Client: The target is a PDZ domain-containing protein from Panagrolaimus, possibly just one domain of it: MTSPSQKPDQSEQLNSDPTKRIVEVELEKNESGFGFNITGGTDEPYIPGHNGIFIARIRPDGVAARDGRLREGDRIISVNDHVLSGKTHNEAVEIFKQATGKVRLLIEQDAETIVLSKSLVHPN

The starting minibinder is: GREELRRLMREVAEKLRERLGVEVYAALSYYDDPRPPPYYIFIRFGERREYLELTEEEFLKFYEEVMKQ

The predicted pose of the binder on its target:
């Protein structure tokens, strides 16, 4: 008779699912934009070793703050299905500027915290 | 130019990391807002609650202050 509670459960180590932090948020710009900044890009990394586009500040009186779903530290994966991976900072800015009306944002929630908690440094 | 500004940003971040013993990030930060200026230098210290947002002029003054001993 064996006691399985005495052994490490390797299935739990393999089943962390980051996709539960990926959400789609739809916002409509006003005359002052979305009310958040973007940082990052391949030429301007926000976090060393990581080239993603992050929200570092959300203005309290803007559209994003009123909506309430975005948080400082979120990563923006795509804007109206334009993927931001591999983009320079200015290329990402241009994608945002060209987006008009209701804009769909694919967001990895709290990505900054996850990136900073990892022990590995990724070379660029 | 922009490449020189990036160099100064990296230097400030390195100096502050050494002096303060916390992680420091300096990055260009754009708001999707048509009003000037379209960007700031964003400096984050340790946890996300501690920030500076500086115009380029303010950043250059900050750089000089940081590089003093």
């Amino acid at each position: 008779m064996t006691s399985p509670s005495q052994k490490p459960d390797q299935s739990e180590q393999l089943n962390s699912d980051p996709t539960k932090r990926i959400v789609e948020v739809e916002l409509e710009k006003n005359e002052s934009g979305f009310g958040f900044n973007i940082t990052g890009g391949t030429d301007e990394p926000y976090i060393p070793g990581h080239n993603g586009i992050f929200i570092a500040r959300i203005r309290p009186d803007g559209v994003a703050a009123r909506d309430g779903r975005l948080r400082e530290g979120d990563r923006i994966i795509s804007v109206n299905d334009h993927v931001l991976s591999g983009k320079t900072h200015n290329e990402a800015v241009e994608i945002f500027k060209q987006a008009t009306g209701k804009v769909r944002l694919l967001i990895e929630q709290d990505a900054e915290t996850i990136v900073l908690s990892k022990s590995l440094v990724h070379p660029n | 130019g922009r490449e020189e500004l990036r160099r100064l940003m990296r230097e400030v971040a390195e100096k502050l990391r050494e002096r303060l013993g916390v992680e420091v990030y300096a990055a260009l930060s754009y708001y999707d807002d048509p009003r000037p200026p379209p960007y700031y230098i964003f400096i984050r210290f340790g946890e996300r609650r501690e920030y500076l947002e500086l115009t380029e002029e303010e950043f250059l003054k900050f750089y000089e202050e940081v590089m003093k001993q």

Consultant: All the structures and binding effects we discuss are computed predictions, not measurements.

Client: The first trial changes the binder's leucine 28 to lysine, arginine 48 to isoleucine and glutamate 53 to aspartate, all on strands. On the target, Leu28 rests against Glu44, Arg48 bonds to Asp110 and Thr113, and Glu53 grazes Asn37 and Arg57. Does this variant outperform the starting design?

Consultant: No, it is predicted to underperform, so the start remains the parent. Lys28 reaches the target's Thr39 and His89, and Asp53 bonds to Asn37 and Arg57, but Ile48 finds no partner. The gains may not cover the lost contacts.

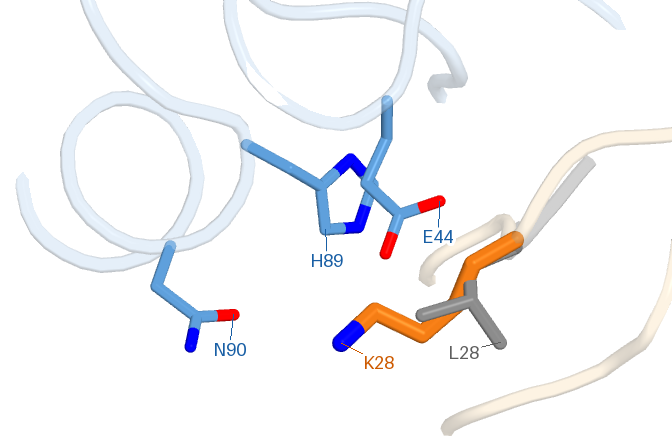
Leucine 28 to lysine near target Glu44 and His89, with the old side chain gray, the new orange and the target blue. Throughout, dashed lines are the polar contacts of just the one model drawn; some don't hold up in repeat predictions, and the text doesn't count them.

Client: Consider arginine 6 to isoleucine in the first helix, aspartate 33 to asparagine in the loop and phenylalanine 42 to tyrosine on the second strand. Arg6 pairs with target Asp43 and Glu44, Asp33 with Arg59, and Phe42 lies against Tyr46 and Ala56. Is binding raised, lowered or preserved?

Consultant: Lowered, in the model. Tyr42 adds a hydrogen bond to target Ala56's backbone, but neutralising positions 6 and 33 removes their salt bridges, which probably matters more.

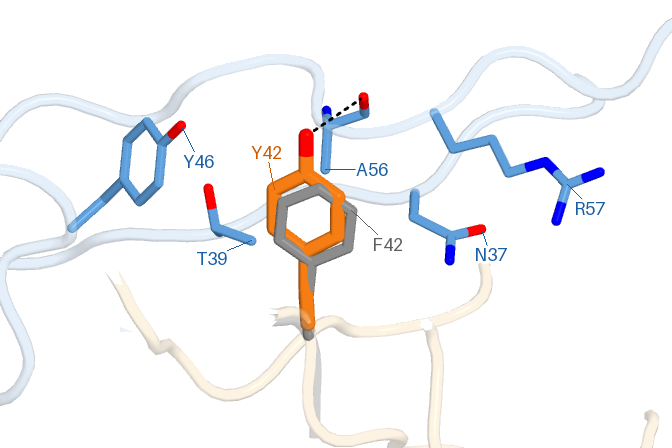
Phenylalanine 42 to tyrosine beside target Tyr46 and Ala56.

Client: Next come helix arginine 2 to asparagine and, in the loop, tyrosine 30 to phenylalanine and aspartate 33 to leucine. Arg2 bonds to target Glu44 and Asn90, Tyr30 contacts Ile38 and Val93, and Asp33 pairs with Arg59. Which way does affinity shift?

Consultant: Downward; affinity likely drops. Phe30 keeps those contacts and adds target Lys97, but Asn2 and Leu33 cannot form salt bridges, a plausible cost.

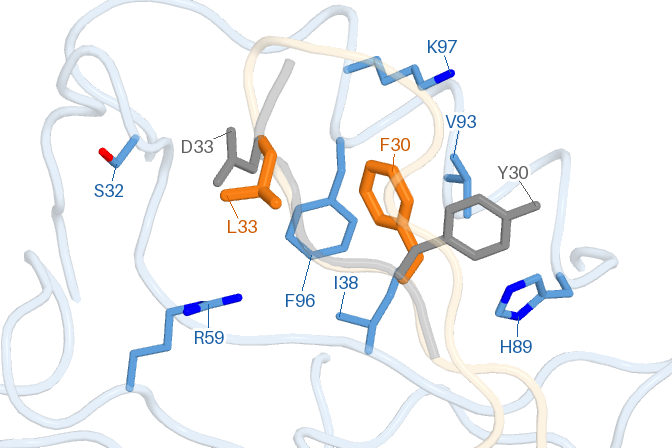
Tyrosine 30 to phenylalanine and aspartate 33 to leucine near target Ile38, Val93 and Arg59.

Client: Take tyrosine 25 to histidine on the first strand, loop arginine 35 to leucine and phenylalanine 42 to tyrosine. Tyr25 covers target Tyr46, Ile47 and Pro48, Arg35 brushes Ser32, and Phe42 meets Tyr46 and Ala56. Tell me whether affinity improves.

Consultant: No, predicted affinity drops. His25 bonds to target Tyr46's backbone but packs only against Pro48, Leu35 has no partner, and Tyr42 adds Arg57. The binder's Ala27 and Leu28 also lose contacts, so thinner packing along the first strand may be responsible.

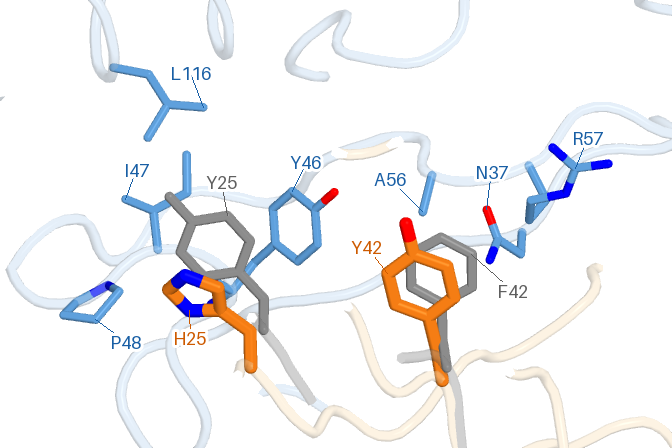
Phenylalanine 42 to tyrosine and tyrosine 25 to histidine around target Tyr46, Pro48 and Ala56.

Client: Categorise loop tyrosine 31 to glycine with phenylalanine 42 to aspartate: enhancing, reducing or neutral for affinity? Tyr31 lies across target Phe36, Asn37, Arg57 and Arg59, and Phe42 against Tyr46 and Ala56.

Consultant: Affinity-reducing, by prediction. Both replacements hardly reach the target, and the loop loses its salt bridges. Aspartate seems ill suited to the greasy Tyr46 and Ala56 patch, though this trial cannot separate the changes.

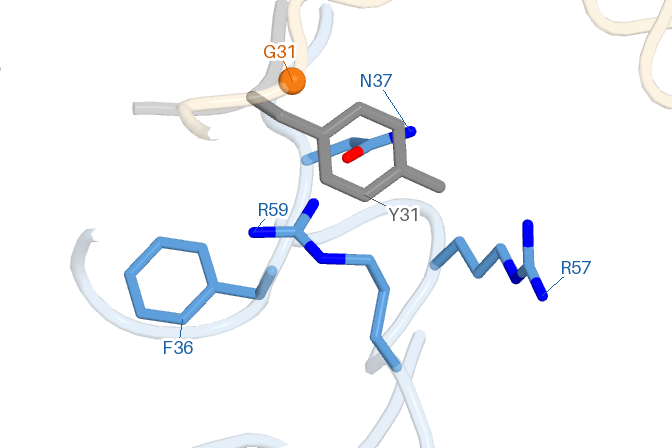
Tyrosine 31 to glycine beside target Phe36, Asn37, Arg57 and Arg59.

Client: Now two loop changes, proline 34 to glycine and glutamate 47 to glycine. Pro34 skims target Glu31, and Glu47 has no lasting contact. Does this outperform the parent?

Consultant: No, it is expected to underperform. Neither glycine grips the target, and the binder's Asp32 and Asp33 lose their bridges to Lys29 and Arg59. Added flexibility may unsettle the loop.

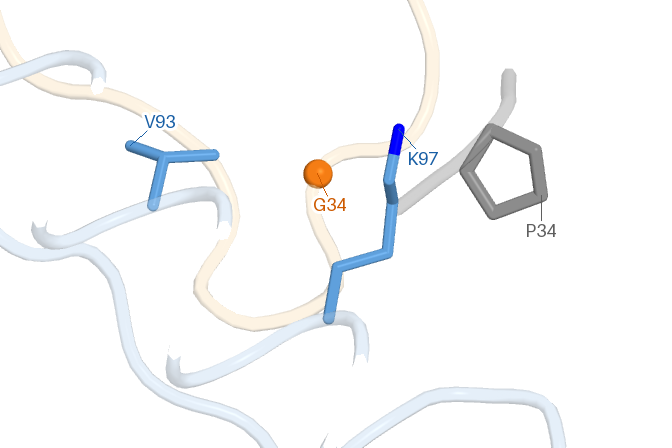
Proline 34 to glycine near target Val93 and Lys97, with the old binder overlaid on the new pose.

Client: Consider tyrosine 30 to tryptophan, tyrosine 31 to asparagine and arginine 48 to isoleucine. Tyr30 meets target Ile38 and Val93, Tyr31 the surface around Asn37, and Arg48 Asp110 and Thr113. What happens to binding?

Consultant: It is predicted to be roughly preserved, and the parent stays. Trp30 extends to target Phe96 and Lys97, and Asn31 hydrogen-bonds to Arg59, perhaps offsetting the salt bridges lost from the loop and position 48.

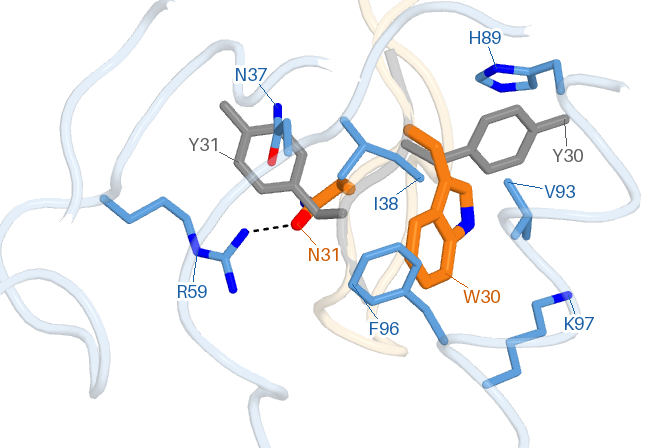
Tyrosine 30 to tryptophan and tyrosine 31 to asparagine near target Phe96, Lys97 and Arg59.

Client: Predict the direction for arginine 2 to tyrosine, tyrosine 30 to leucine and phenylalanine 42 to tyrosine. Their current target partners are Glu44 and Asn90, Ile38 and Val93, and Tyr46 and Ala56, respectively.

Consultant: Sharply downward, by prediction. The model cannot place this binder reliably, so no contacts explain the drop.

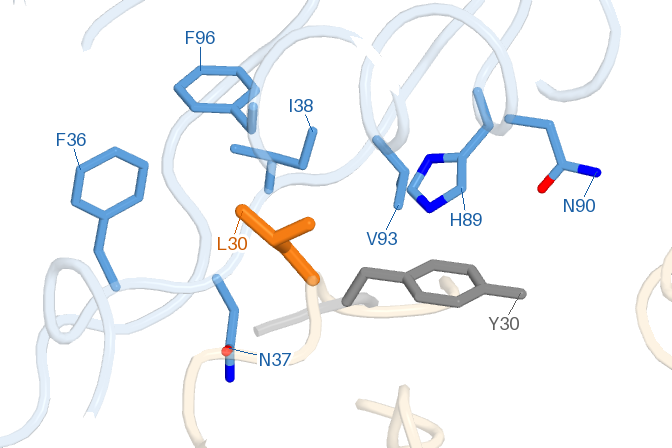
Tyrosine 30 to leucine near target Ile38, His89 and Val93.

Client: Does tyrosine 30 to alanine with tyrosine 31 to glycine improve affinity? Tyr30 pairs backbones with target Ile38 and touches Ile38 and Val93; Tyr31 spans Phe36, Asn37, Arg57 and Arg59.

Consultant: Yes, predicted affinity improves, and this becomes the parent. Ala30 keeps the backbone pairing and the Val93 contact. The backbones of Gly31 and Leu28 bond to target Asn37 and Thr39, and Asp32 bonds to Phe34's backbone. Small residues may let the loop settle against the target's strand, much as peptides bind PDZ domains. Gly31 also appears in an unsuccessful trial, so it is no guarantee.

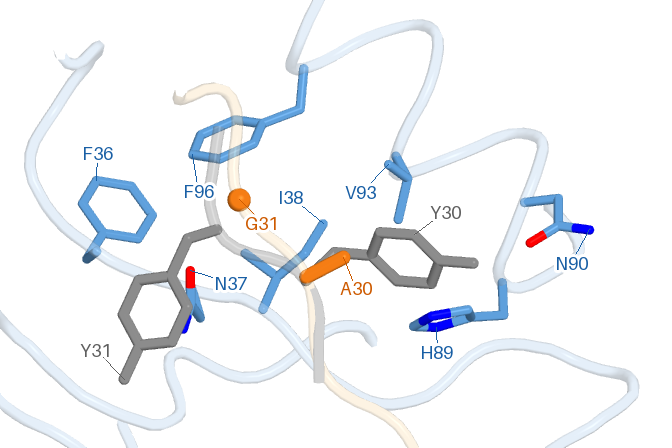
Tyrosine 30 to alanine and tyrosine 31 to glycine along target Phe36, Asn37 and Ile38.

Client: Categorise tyrosine 25 to leucine, phenylalanine 42 to aspartate and, on the third strand, tyrosine 51 to histidine. Tyr25 now touches target Pro48; Phe42 meets Thr39, Tyr46 and Ala56; Tyr51 meets Arg57 and bonds to Glu72.

Consultant: Computed to be affinity-reducing. Leu25 packs against target Tyr46 and His51 keeps Arg57 but loses Glu72. Asp42 gives up the ring's packing, again the likeliest cost.

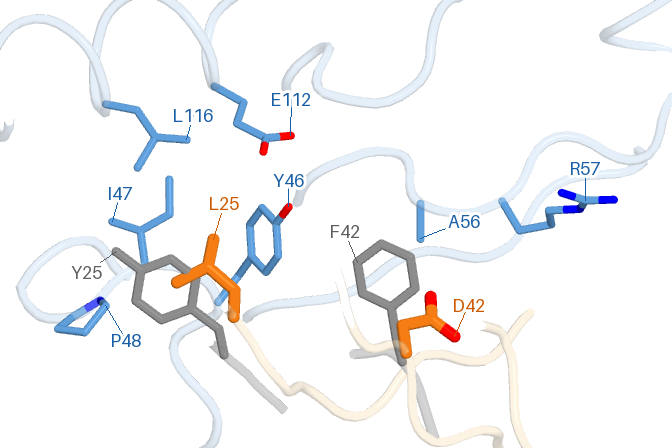
Tyrosine 25 to leucine and phenylalanine 42 to aspartate around target Tyr46 and Ala56.

Client: Take tyrosine 25 to leucine, second-strand arginine 44 to lysine and tyrosine 51 to glutamine. Tyr25 touches target Pro48, Arg44 meets Tyr46 and pairs with Glu112, and Tyr51 contacts Arg57 and Glu72. Does this outperform the parent?

Consultant: Yes, it is predicted to outperform, and all three changes carry forward. Leu25 nestles against target Tyr46 and Leu116, Lys44 keeps the Glu112 bridge and Gln51 the Glu72 hydrogen bond. Better hydrophobic fit with the polar links retained may explain it, though no change is isolated.

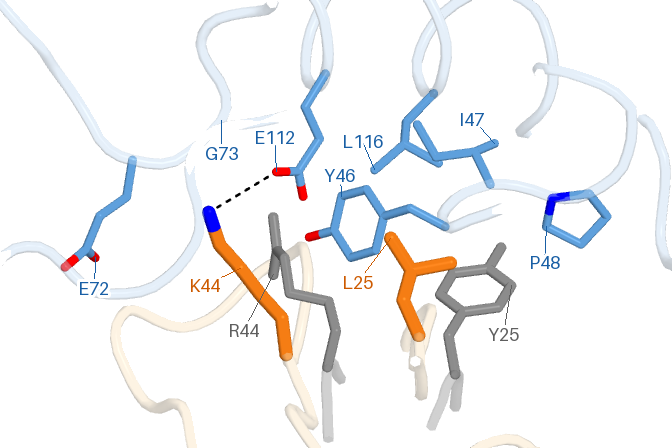
Tyrosine 25 to leucine and arginine 44 to lysine near target Tyr46, Glu112 and Leu116.

Client: Consider tyrosine 40 to asparagine and phenylalanine 42 to aspartate, both on the second strand. Tyr40 only brushes target Asn37, while Phe42 sits against Tyr46 and Ala56. Is binding raised, lowered or preserved?

Consultant: Greatly lowered, in the model. Asn40 has no stable partner, Asp42 scarcely reaches target Ala56, and the binder's Glu53 loses its bond to Asn37. Stripping the hydrophobic contact at 42 probably contributes.

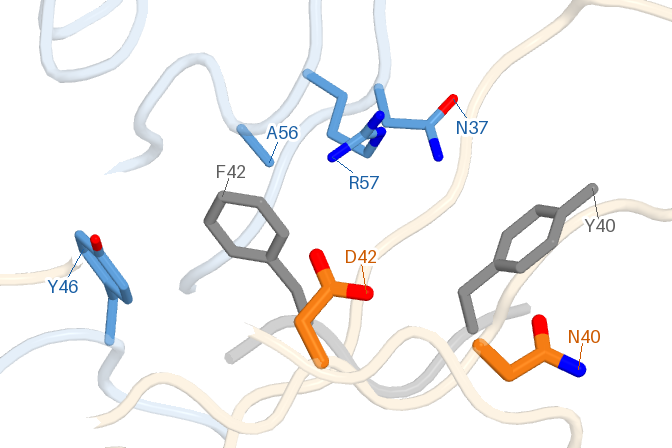
Phenylalanine 42 to aspartate and tyrosine 40 to asparagine near target Asn37, Tyr46 and Ala56.

Client: Which way does affinity go with first-strand alanine 27 to serine and tyrosine 40 to asparagine? Ala27 rests on target Tyr46, and Tyr40 grazes Asn37.

Consultant: Downward; affinity likely drops a long way. Ser27 keeps target Tyr46 and adds a bond to Thr39, Asn40 stays marginal, and the binder's Arg2 loses its Glu44 bridge. These contacts hardly explain so large a fall.

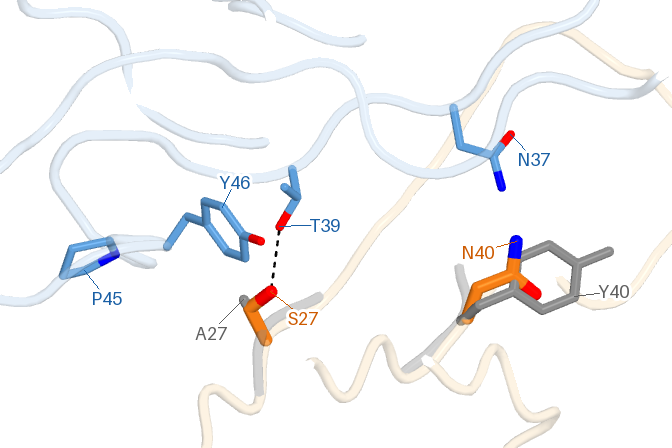
Alanine 27 to serine and tyrosine 40 to asparagine near target Asn37, Thr39 and Tyr46.

Client: Tell me whether arginine 6 to asparagine, tyrosine 40 to asparagine and glutamine 51 to histidine improve affinity. Arg6 pairs with target Glu44, Tyr40 skims Asn37, and Gln51 bonds to Glu72.

Consultant: No, expected affinity drops. His51 keeps the bond to target Glu72 and Asn40 grazes Arg57, but Asn6 offers Glu44 only a neutral hydrogen bond. Losing that charge may hurt, as may the binder's lost contacts with Thr39, Val93 and Phe96.

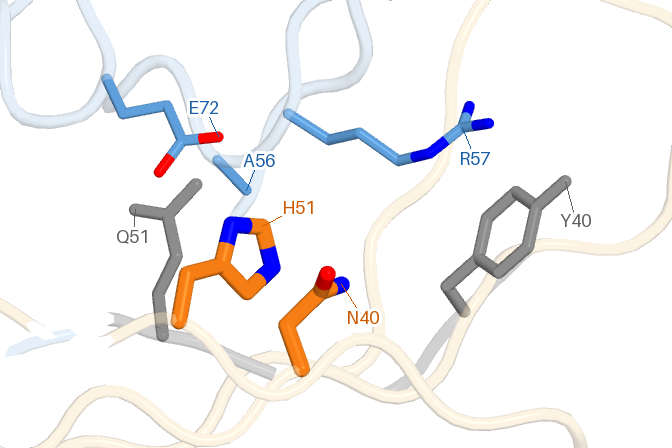
Glutamine 51 to histidine and tyrosine 40 to asparagine near target Arg57 and Glu72, with the old binder overlaid on the new pose.

Client: Categorise loop serine 29 to asparagine, tyrosine 40 to asparagine and glutamate 53 to aspartate. Ser29 lightly touches target Asn37, Ile38, Thr39, Ala56 and His89; Tyr40 brushes Asn37; Glu53 bonds to Asn37 and Arg57.

Consultant: Strongly affinity-reducing, by prediction, with no trustworthy pose. Ser29's enclosed position may leave no room for asparagine, but that is conjecture.

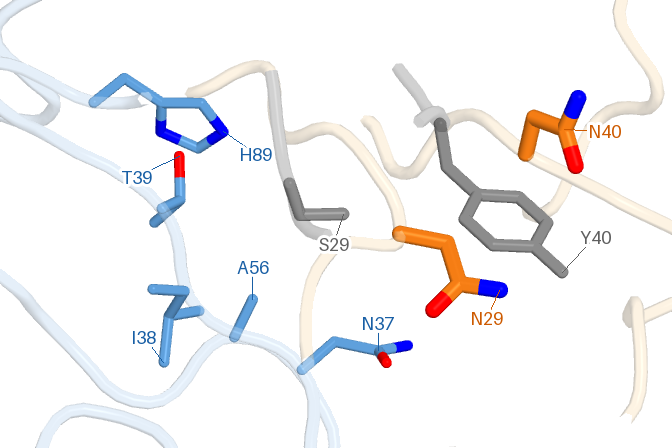
Serine 29 to asparagine and tyrosine 40 to asparagine near target Asn37, Thr39 and His89.

Client: Now leucine 25 to lysine, glycine 31 to tyrosine and second-strand phenylalanine 45 to leucine. Leu25 meets target Tyr46 and Leu116, Gly31's backbone bonds to Asn37, and Phe45 has no steady partner. Does this outperform the parent?

Consultant: No, it is predicted to underperform badly. Lys25 trades target Leu116 for a Glu112 bridge, Tyr31 trades the backbone bond for packing, and Leu45 stays uninvolved. This plausibly undoes both earlier gains.

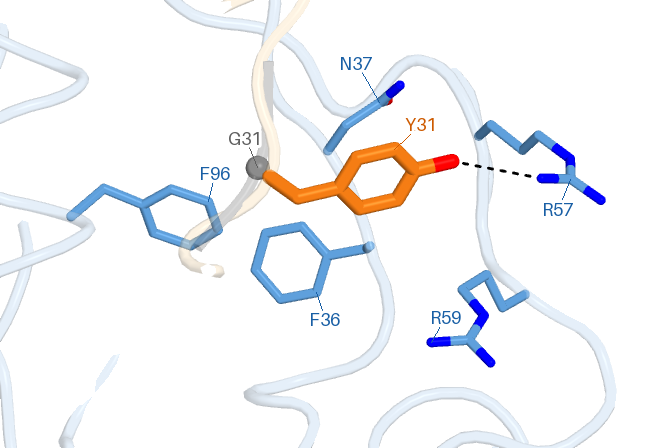
Glycine 31 to tyrosine beside target Phe36, Asn37 and Arg59.

Client: Consider tyrosine 40 to asparagine, glutamine 51 to histidine and glutamate 53 to aspartate. Tyr40 grazes target Asn37, Gln51 bonds to Glu72, and Glu53 to Asn37 and Arg57. What happens to binding?

Consultant: The model raises it, making this the parent. The pose shifts: His51 hydrogen-bonds to target Arg57 and packs against it, Asp53 keeps the salt bridge there, and Asn40 stays peripheral. The backbone bonds from Leu28 and Gly31 disappear. Each change also occurs in losing variants, so the benefit seems to lie in the combination around Arg57.

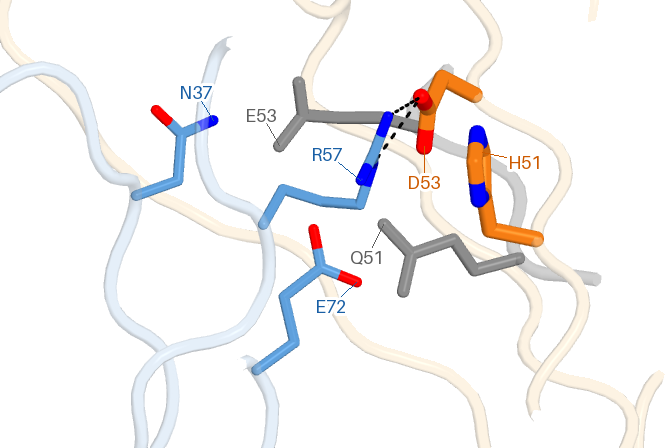
Glutamate 53 to aspartate and glutamine 51 to histidine near target Asn37, Arg57 and Glu72.

Client: Predict the direction for leucine 25 to lysine with alanine 30 to glutamine. Leu25 contacts target Tyr46, Glu112 and Leu116; Ala30 pairs backbones with Ile38.

Consultant: Downward; affinity likely drops steeply. The pose moves, and Gln30 adds target His89 and Val93, while Lys25 again exchanges Leu116 for a Glu112 bridge. Both Lys25 variants fare badly, suggesting this spot prefers a hydrophobic side chain.

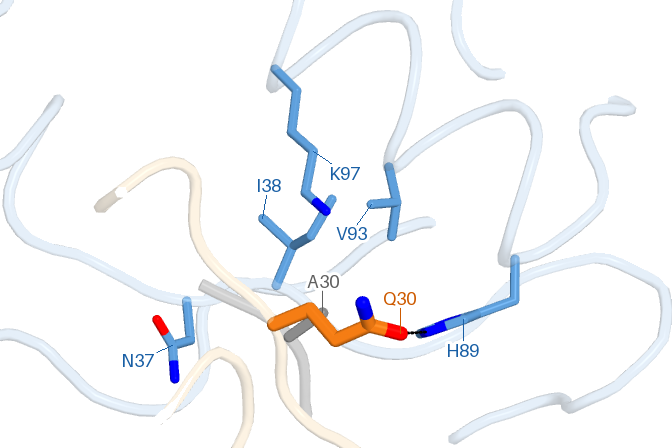
Alanine 30 to glutamine near target Ile38, His89 and Val93.

Client: Which design is best overall?

Consultant: The parent of that last trial, with a confidently modelled interface and far better predicted binding than the start. It carries Leu25, Ala30, Gly31, Asn40, Lys44, His51 and Asp53: GREELRRLMREVAEKLRERLGVEVLAALSAGDDPRPPPYNIFIKFGERREHLDLTEEEFLKFYEEVMKQ

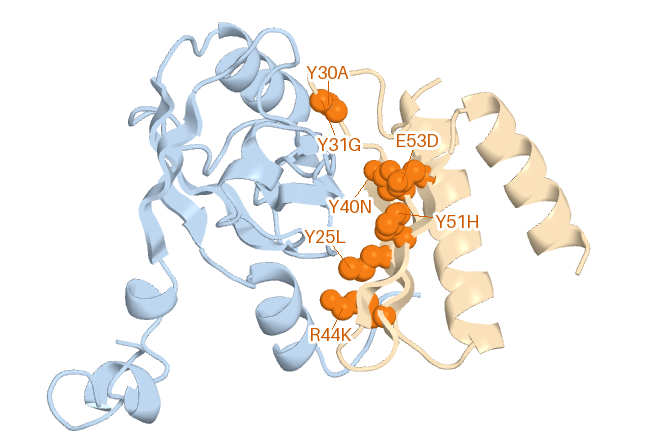
The whole final complex, with the target pale blue, the binder pale orange and side chains that differ from the start as orange spheres.

Client: What does this target want from a binder?

Consultant: The predictions favor a loop with small residues at binder positions 29 to 31, pairing backbones with target Ile38, and a hydrophobic patch of Leu25, Ala27 and Phe42 around target Tyr46, extending to Ala56 and Leu116. They also favor complementary charges: binder Arg2 and Arg6 for Glu44, Lys44 for Glu112, Asp33 for Arg59, and Asp53, alongside His51, for Arg57.

Since changes come in groups, individual roles remain inferences. Still, the predictions argue against lysine at 25, aspartate or tyrosine at 42, and neutralising 2, 6 or 33. Here an extra hydrogen bond or salt bridge often fails to make up for lost packing.